Binding a surface of loops and helices on an ArnR1-like domain

A site that mixes hydrophobic side chains, charged groups and exposed backbone asks a binder to cover the first without depriving the others of polar partners. The target, an ArnR1-like winged helix-turn-helix domain-containing protein, posed this problem to a helical minibinder of 82 residues.

Target sequence: MVSLPLDDIKSHILWKLHIRRIWGGKHTAIENVAKGVQNHLRGDYIEMAKKLIKHGFILSKPTSYGQQISLNPRKMEEIIKLVTEFANKTGKHLI

Starting binder: SESIEELLKEIAKEGSAIPNHYPPFLDLLKEIAETEEDREEAKRILKDLLEKLKSGEMSEEEVKKEIIKLIQRLYEKAEARQ

Predicted starting complex, target first:
Amino acid sequence: MVSLPLDDIKSHILWKLHIRRIWGGKHTAIENVAKGVQNHLRGDYIEMAKKLIKHGFILSKPTSYGQQISLNPRKMEEIIKLVTEFANKTGKHLI
Amino acid sequence: SESIEELLKEIAKEGSAIPNHYPPFLDLLKEIAETEEDREEAKRILKDLLEKLKSGEMSEEEVKKEIIKLIQRLYEKAEARQ
Repeated sequence: MVSLPLDDIKSHILWKLHIRRIWGGKHTAIENVAKGVQNHLRGDYIEMAKKLIKHGFILSKPTSYGQQISLNPRKMEEIIKLVTEFANKTGKHLI
Repeated sequence: SESIEELLKEIAKEGSAIPNHYPPFLDLLKEIAETEEDREEAKRILKDLLEKLKSGEMSEEEVKKEIIKLIQRLYEKAEARQ
């Protein structure tokens, strides 16, 4: 079994939301943080998203369709730092 | 340059380390600058930052921090309108 470090999962989630420009009033279903993730890791991604909500990195809005999430603009400087470091480390784009 | 988009493109061109941040800043500013007053304020600030970046008065990192502060203030103003 191969697992990712928790810090990599955190930054990967933030990067996924950032490249889709999901900040503030724009939102997406919480399940989308695990889109494209290996099946055995999907639970880890959902649990990390919940931790990011608890710690204020991600805003959560309950709806009739489930939990909707967005990046918290009040944490923008720290989020951009983490996402930039992640993109540089992994060769991913921020566009 | 007259538009927010043009000003951000010029800032990205002058900066060597942050060209990958430009499209998210543009989209965020377009989404959150709801009034003409806010858009004009954003333009004034971006013009000032571009001039300071060109002259060497501000570093690329300092300019990035000021753009983030601008976006944060606009989100706070939008939240207060609700």

At the start, the binder's second helix lay against target His18, Arg21, Trp23, Met76, Ile80, Leu94 and Ile95, while its fourth helix met target Pro73, Arg74, Met76 and Glu77. Every structure and every judgement of binding here was computed, and none was measured. Each candidate was made from, and compared with, the best design so far.

Candidate 1. The interface after E31R was predicted to be far more stable. On the second helix, Glu31 had only grazed target Trp23, Gly25 and Lys26, whereas Arg31 hydrogen-bonded to the Trp23 backbone. A long hydrogen-bond donor plausibly suited this loop. Packing on target Arg74, Ile80 and Leu94 also grew, although salt bridges to target Arg21 and Arg74 were lost. The edit was kept.

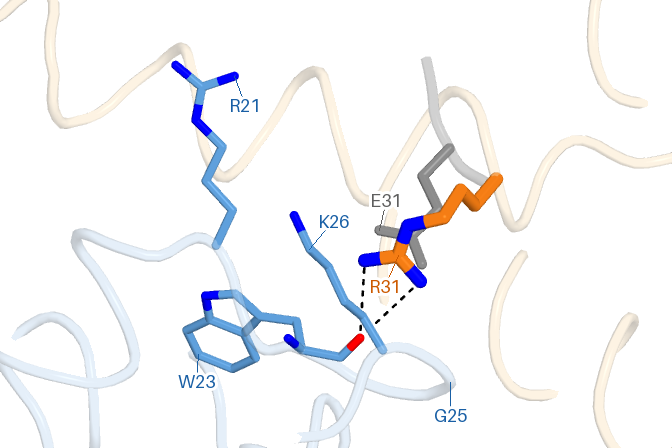
E31R beside target Arg21, Trp23, Gly25 and Lys26, with the old side chain gray, the new one orange and target residues blue. Dashes in these pictures mark polar contacts in a single prediction; the text goes by what most predictions agree on, which may be fewer bonds.

Candidate 2. Once I18V was introduced, the binder was expected to hold far more weakly. Neither side chain at this second-helix position touched the target steadily. Binder Leu28 left target Pro73 and binder Glu79 paired with target Arg74, but these shifts did not readily explain so large a loss. Ile18 stayed.

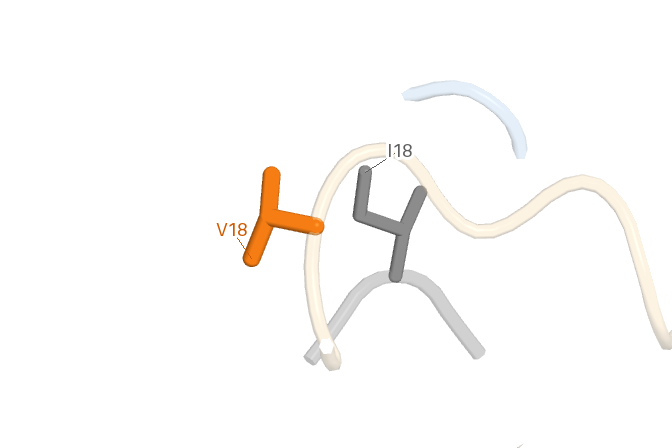
I18V, with the old binder laid onto the new pose and no target residue near enough to draw.

Candidate 3. Here L28M kept predicted binding about steady. Leucine and methionine both rested against target Trp23 and Pro73, suggesting that this patch accepted either medium-sized hydrophobic chain. The edit was not adopted.

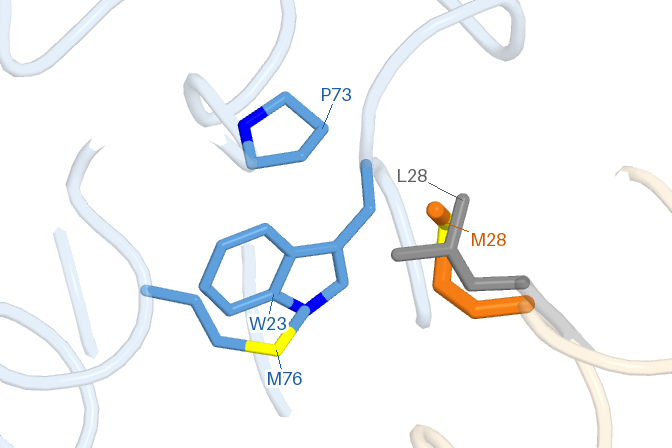
L28M among target Trp23, Pro73 and Met76.

Candidate 4. The modelled interface after H21Y and E76Y was far less stable. Binder His21 had hydrogen-bonded to target His18 and lain against Ile80 and Leu94, while binder Glu76, on the fourth helix, had formed a salt bridge with target Arg74. The tyrosines added bulk and removed a charge, but the variant could not be placed reliably, and neither edit could be blamed alone. Both were dropped.

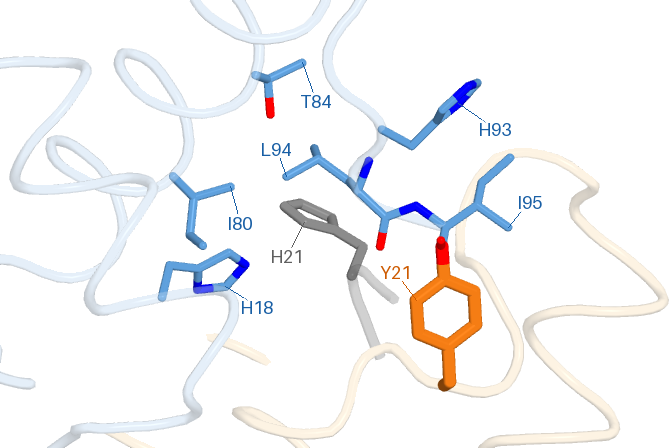
H21Y laid onto the earlier design's pose, near target His18, Ile80, Thr84 and Leu94.

Candidate 5. With K65F and E79R on its fourth helix, the design became a far weaker binder in the prediction. The old residues had brushed target Glu77 and Arg74 respectively, each facing an opposite charge. Neither replacement found a lasting contact, and binder Gln72 lost its hydrogen bond to the target Arg74 backbone. Poorer charge matching may have contributed, and the pair was discarded.

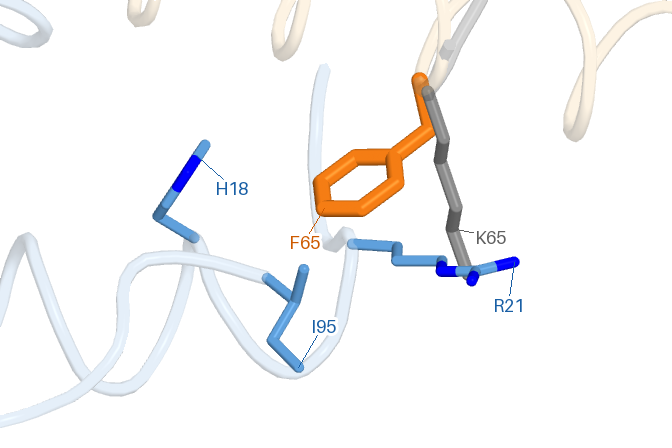
K65F, with the old binder laid onto the new pose and target His18, Arg21 and Ile95 drawn.

Candidate 6. Here P19L and H21K lowered computed binding. Leu19 lost the proline's faint contact with target Leu94 and Ile95. Lys21 still met target Ile80 and hydrogen-bonded to Thr84, but gave up His18 and Leu94. Binder Phe25 and Ile68 also left target Ile80, so the two edits together seemed to loosen this hydrophobic patch. Neither was retained.

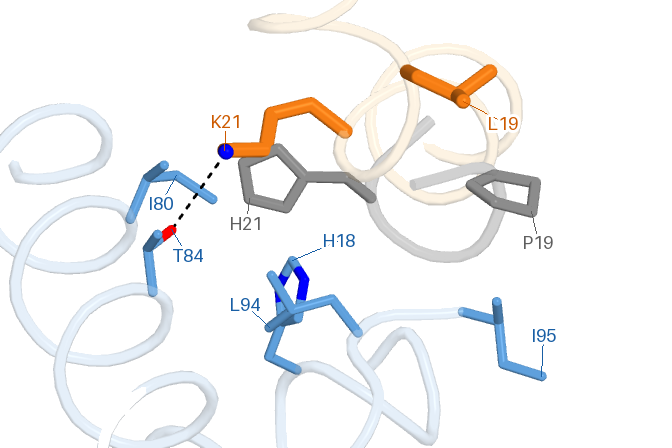
H21K and P19L near target His18, Ile80, Thr84, Leu94 and Ile95.

Candidate 7. The interface after K65R was predicted to be about as stable as before. Arginine turned the lysine's marginal contact with target Glu77 into a salt bridge. Such pairs must displace bound water, which may have offset the attraction. Lys65 remained.

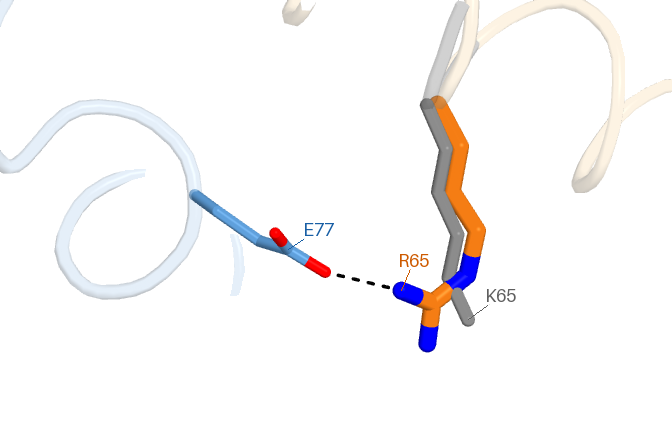
K65R opposite target Glu77.

Candidate 8. Once K65H was introduced, the binder was expected to be neither tighter nor weaker. Histidine lay against target Glu77 and hydrogen-bonded to it, where lysine had scarcely reached. Closer contact with this glutamate again seemed to be worth little, and the edit was set aside.

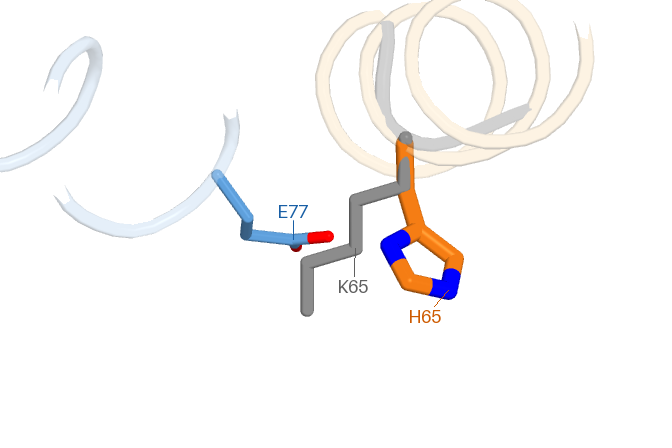
K65H opposite target Glu77.

Candidate 9. Here L28W sharply lowered predicted binding. Leu28 had fitted against target Trp23 and Pro73, but with tryptophan no dependable arrangement of the complex emerged. Since methionine had been tolerated, the rigid indole was probably too large for the space. The edit was rejected.

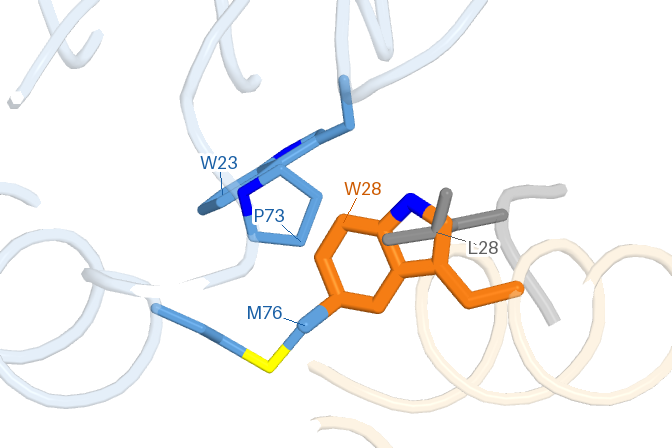
L28W with target Trp23, Pro73 and Met76.

Candidate 10. The computed interface after E79K was about as stable as before. Both glutamate and lysine only skimmed target Arg74, so the position was apparently too peripheral for a reversal of charge to matter. Glu79 stayed.

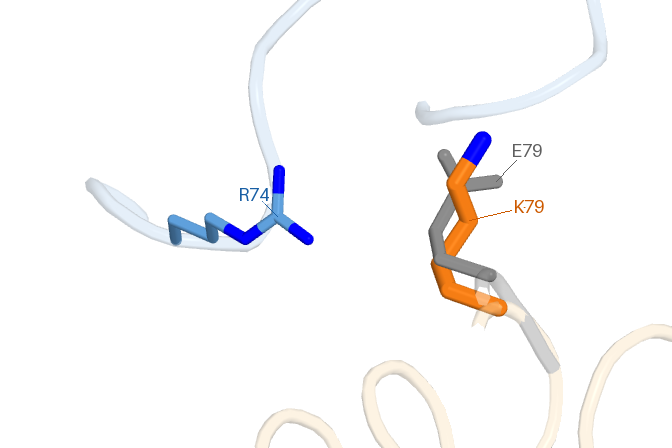
E79K near target Arg74.

Candidate 11. Once P24A was introduced, the design became a tighter binder in the prediction. Pro24 had pressed against target His18, whereas Ala24 only lightly touched His18, Arg21 and Trp23, so added contact did not explain the gain. Alanine is smaller and restores a backbone amide hydrogen, which may have let the second helix settle better. The edit joined E31R in the best design so far.

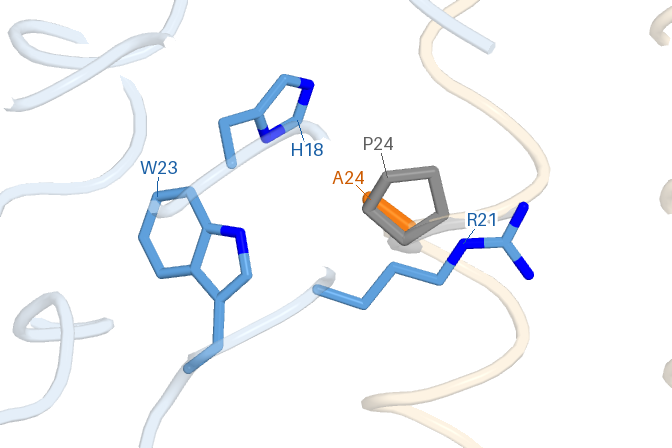
P24A facing target His18, Arg21 and Trp23.

Candidate 12. Here I32F left modelled binding essentially unchanged. Ile32, on the second helix, had lacked a steady partner, while Phe32 reached target Pro73. Binder Leu28, however, moved from target Pro73 to Met76, which binder Phe25 ceased to touch. Packing seemed merely redistributed, and the edit was not kept.

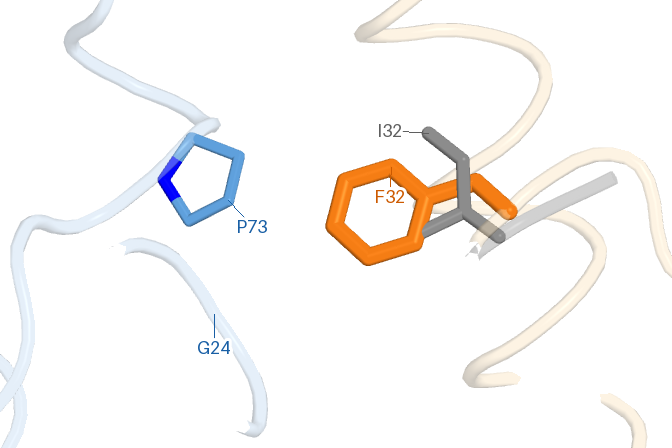
I32F beside target Gly24 and Pro73.

Candidate 13. The interface after E79L was expected to be roughly as stable as before. Leucine, like glutamate, hardly met target Arg74. Binder His21 and Glu76 lost their packing against target Leu94 and Arg74 respectively, at no evident cost. Position 79 again looked permissive, and glutamate remained.

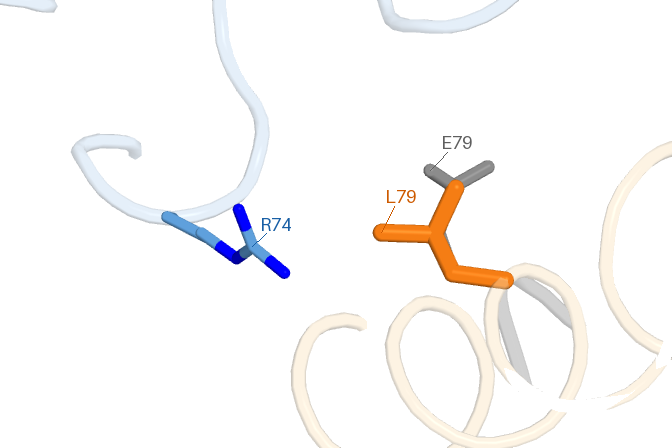
E79L near target Arg74.

Candidate 14. Once R31E restored the original glutamate, the binder was predicted to be weaker. The hydrogen bond to the target Trp23 backbone gave way to one with the Gly25 backbone, and binder Gln72 lost its bond to the target Pro73 backbone. Binder Asp27 regained its salt bridge with target Arg21, evidently without compensating. The result agreed with candidate 1, and Arg31 stayed.

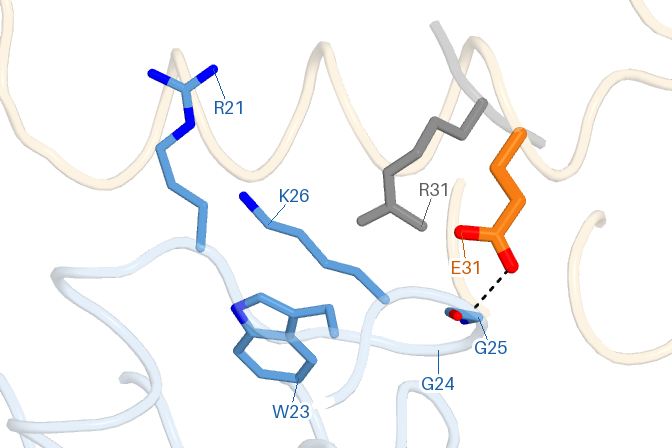
R31E beside target Arg21, Trp23, Gly24, Gly25 and Lys26.

Candidate 15. Here E61Q and K65R held computed binding about level. Position 61, on the fourth helix, had no steady target contact before or after. Arg65 lay against target Glu77 and formed a salt bridge, again with no apparent benefit. Neither edit was carried forward.

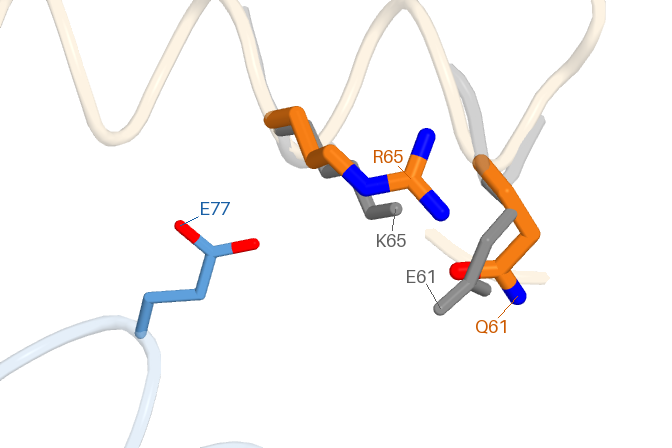
K65R and E61Q with target Glu77.

Candidate 16. The interface after I68R was predicted to be far less stable. Ile68 had seated the fourth helix against target Met76 and Glu77, and the arginine variant yielded no trustworthy placement. Despite the nearby glutamate, burying a long charged chain against methionine was probably costly. Ile68 was retained.

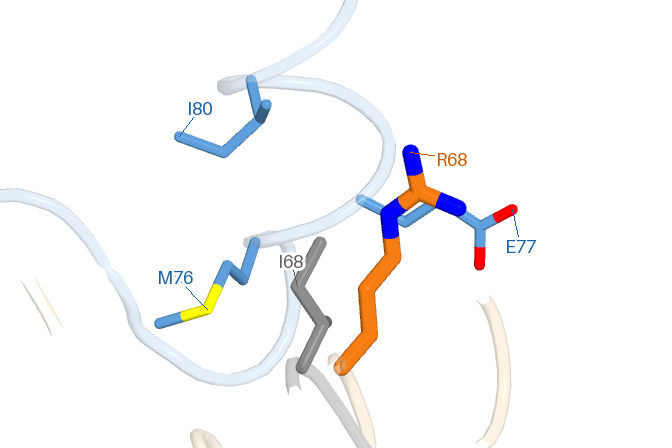
I68R with target Met76, Glu77 and Ile80.

Candidate 17. With E34Q introduced, the modelled binder was neither tighter nor weaker. This loop position made no lasting target contact as an acid or as an amide, which probably explained the indifference. The edit was left out.

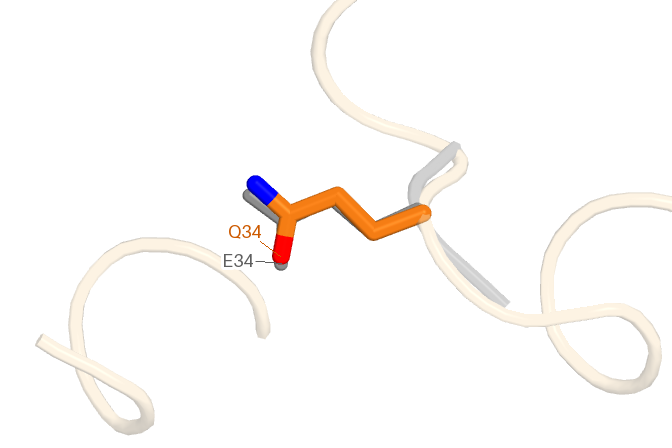
E34Q, with no target residue close enough to draw.

Candidate 18. Here N20M and Y75D lowered predicted binding. Met20 settled against target Leu94, which asparagine had only brushed. Asp75 kept the tyrosine's contact with target Pro73 but not with Arg74, and that arginine's salt bridge passed from binder Glu76 to binder Glu79. Loss of the aromatic cover may have mattered, though the edits were not tested separately. Both were dropped.

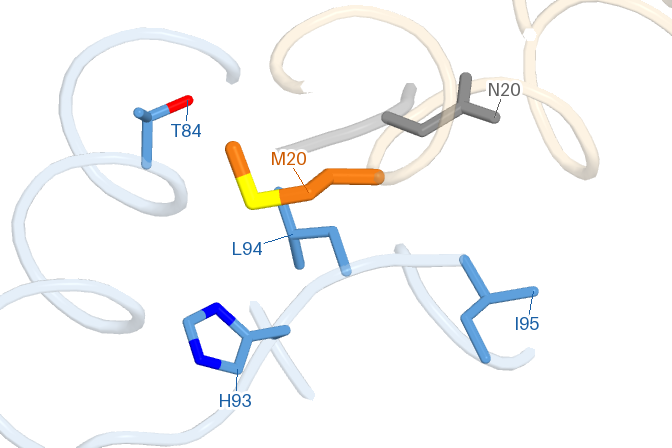
N20M near target Thr84, His93, Leu94 and Ile95.

Candidate 19. The interface after P19R and L28M was predicted to be more stable. Arg19 just reached target Ile95, where Pro19 by then had no steady contact, and Met28 kept the leucine's contacts with target Trp23 and Pro73. These small differences did not explain the gain. L28M alone had been neutral in an earlier design and P19R was never tried alone, so the credit belonged to the pair. Both were kept.

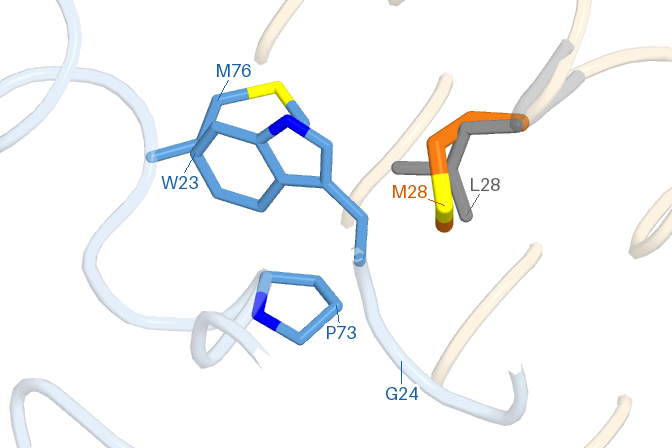
L28M among target Trp23, Gly24, Pro73 and Met76.

Candidate 19 was the best design overall. It carried P19R, P24A, L28M and E31R, and its confidently modelled interface was predicted to bind far better than that of the start.

Final binder: SESIEELLKEIAKEGSAIRNHYPAFLDMLKRIAETEEDREEAKRILKDLLEKLKSGEMSEEEVKKEIIKLIQRLYEKAEARQ

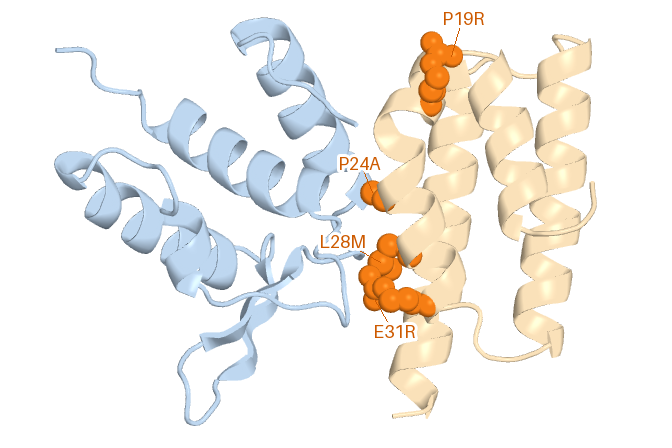
The whole final complex, with the target pale blue, the binder pale orange and side chains that differ from the start as orange spheres.

The predictions favored a hydrophobic centre bordered by hydrogen bonds to the target's loop backbone. In the centre, binder Phe25, Ile68 and Ile71 covered target Met76, and a medium-sized hydrophobic chain at position 28 met target Trp23 and Pro73. At the border, binder Arg31, the clearest single gain, bonded to the backbone of target Trp23, and binder Gln72 to that of target Pro73 and Arg74. Binder His21 combined hydrogen bonds to target His18 and Thr84 with packing against Ile80 and Leu94, while the binder's aromatic Tyr75 and acidic Glu76 held target Arg74. Alanine was preferred to proline at position 24, and Arg19 was favored in company with Met28.

The predictions disfavored tryptophan at binder position 28, arginine at 68, glutamate at 31 and, for unclear reasons, valine at 18. They also went against the paired edits that replaced His21 or Tyr75, and against K65F with E79R. Extra polar contacts with target Glu77, and changes of charge at binder position 34 or 79 alone, brought no expected gain.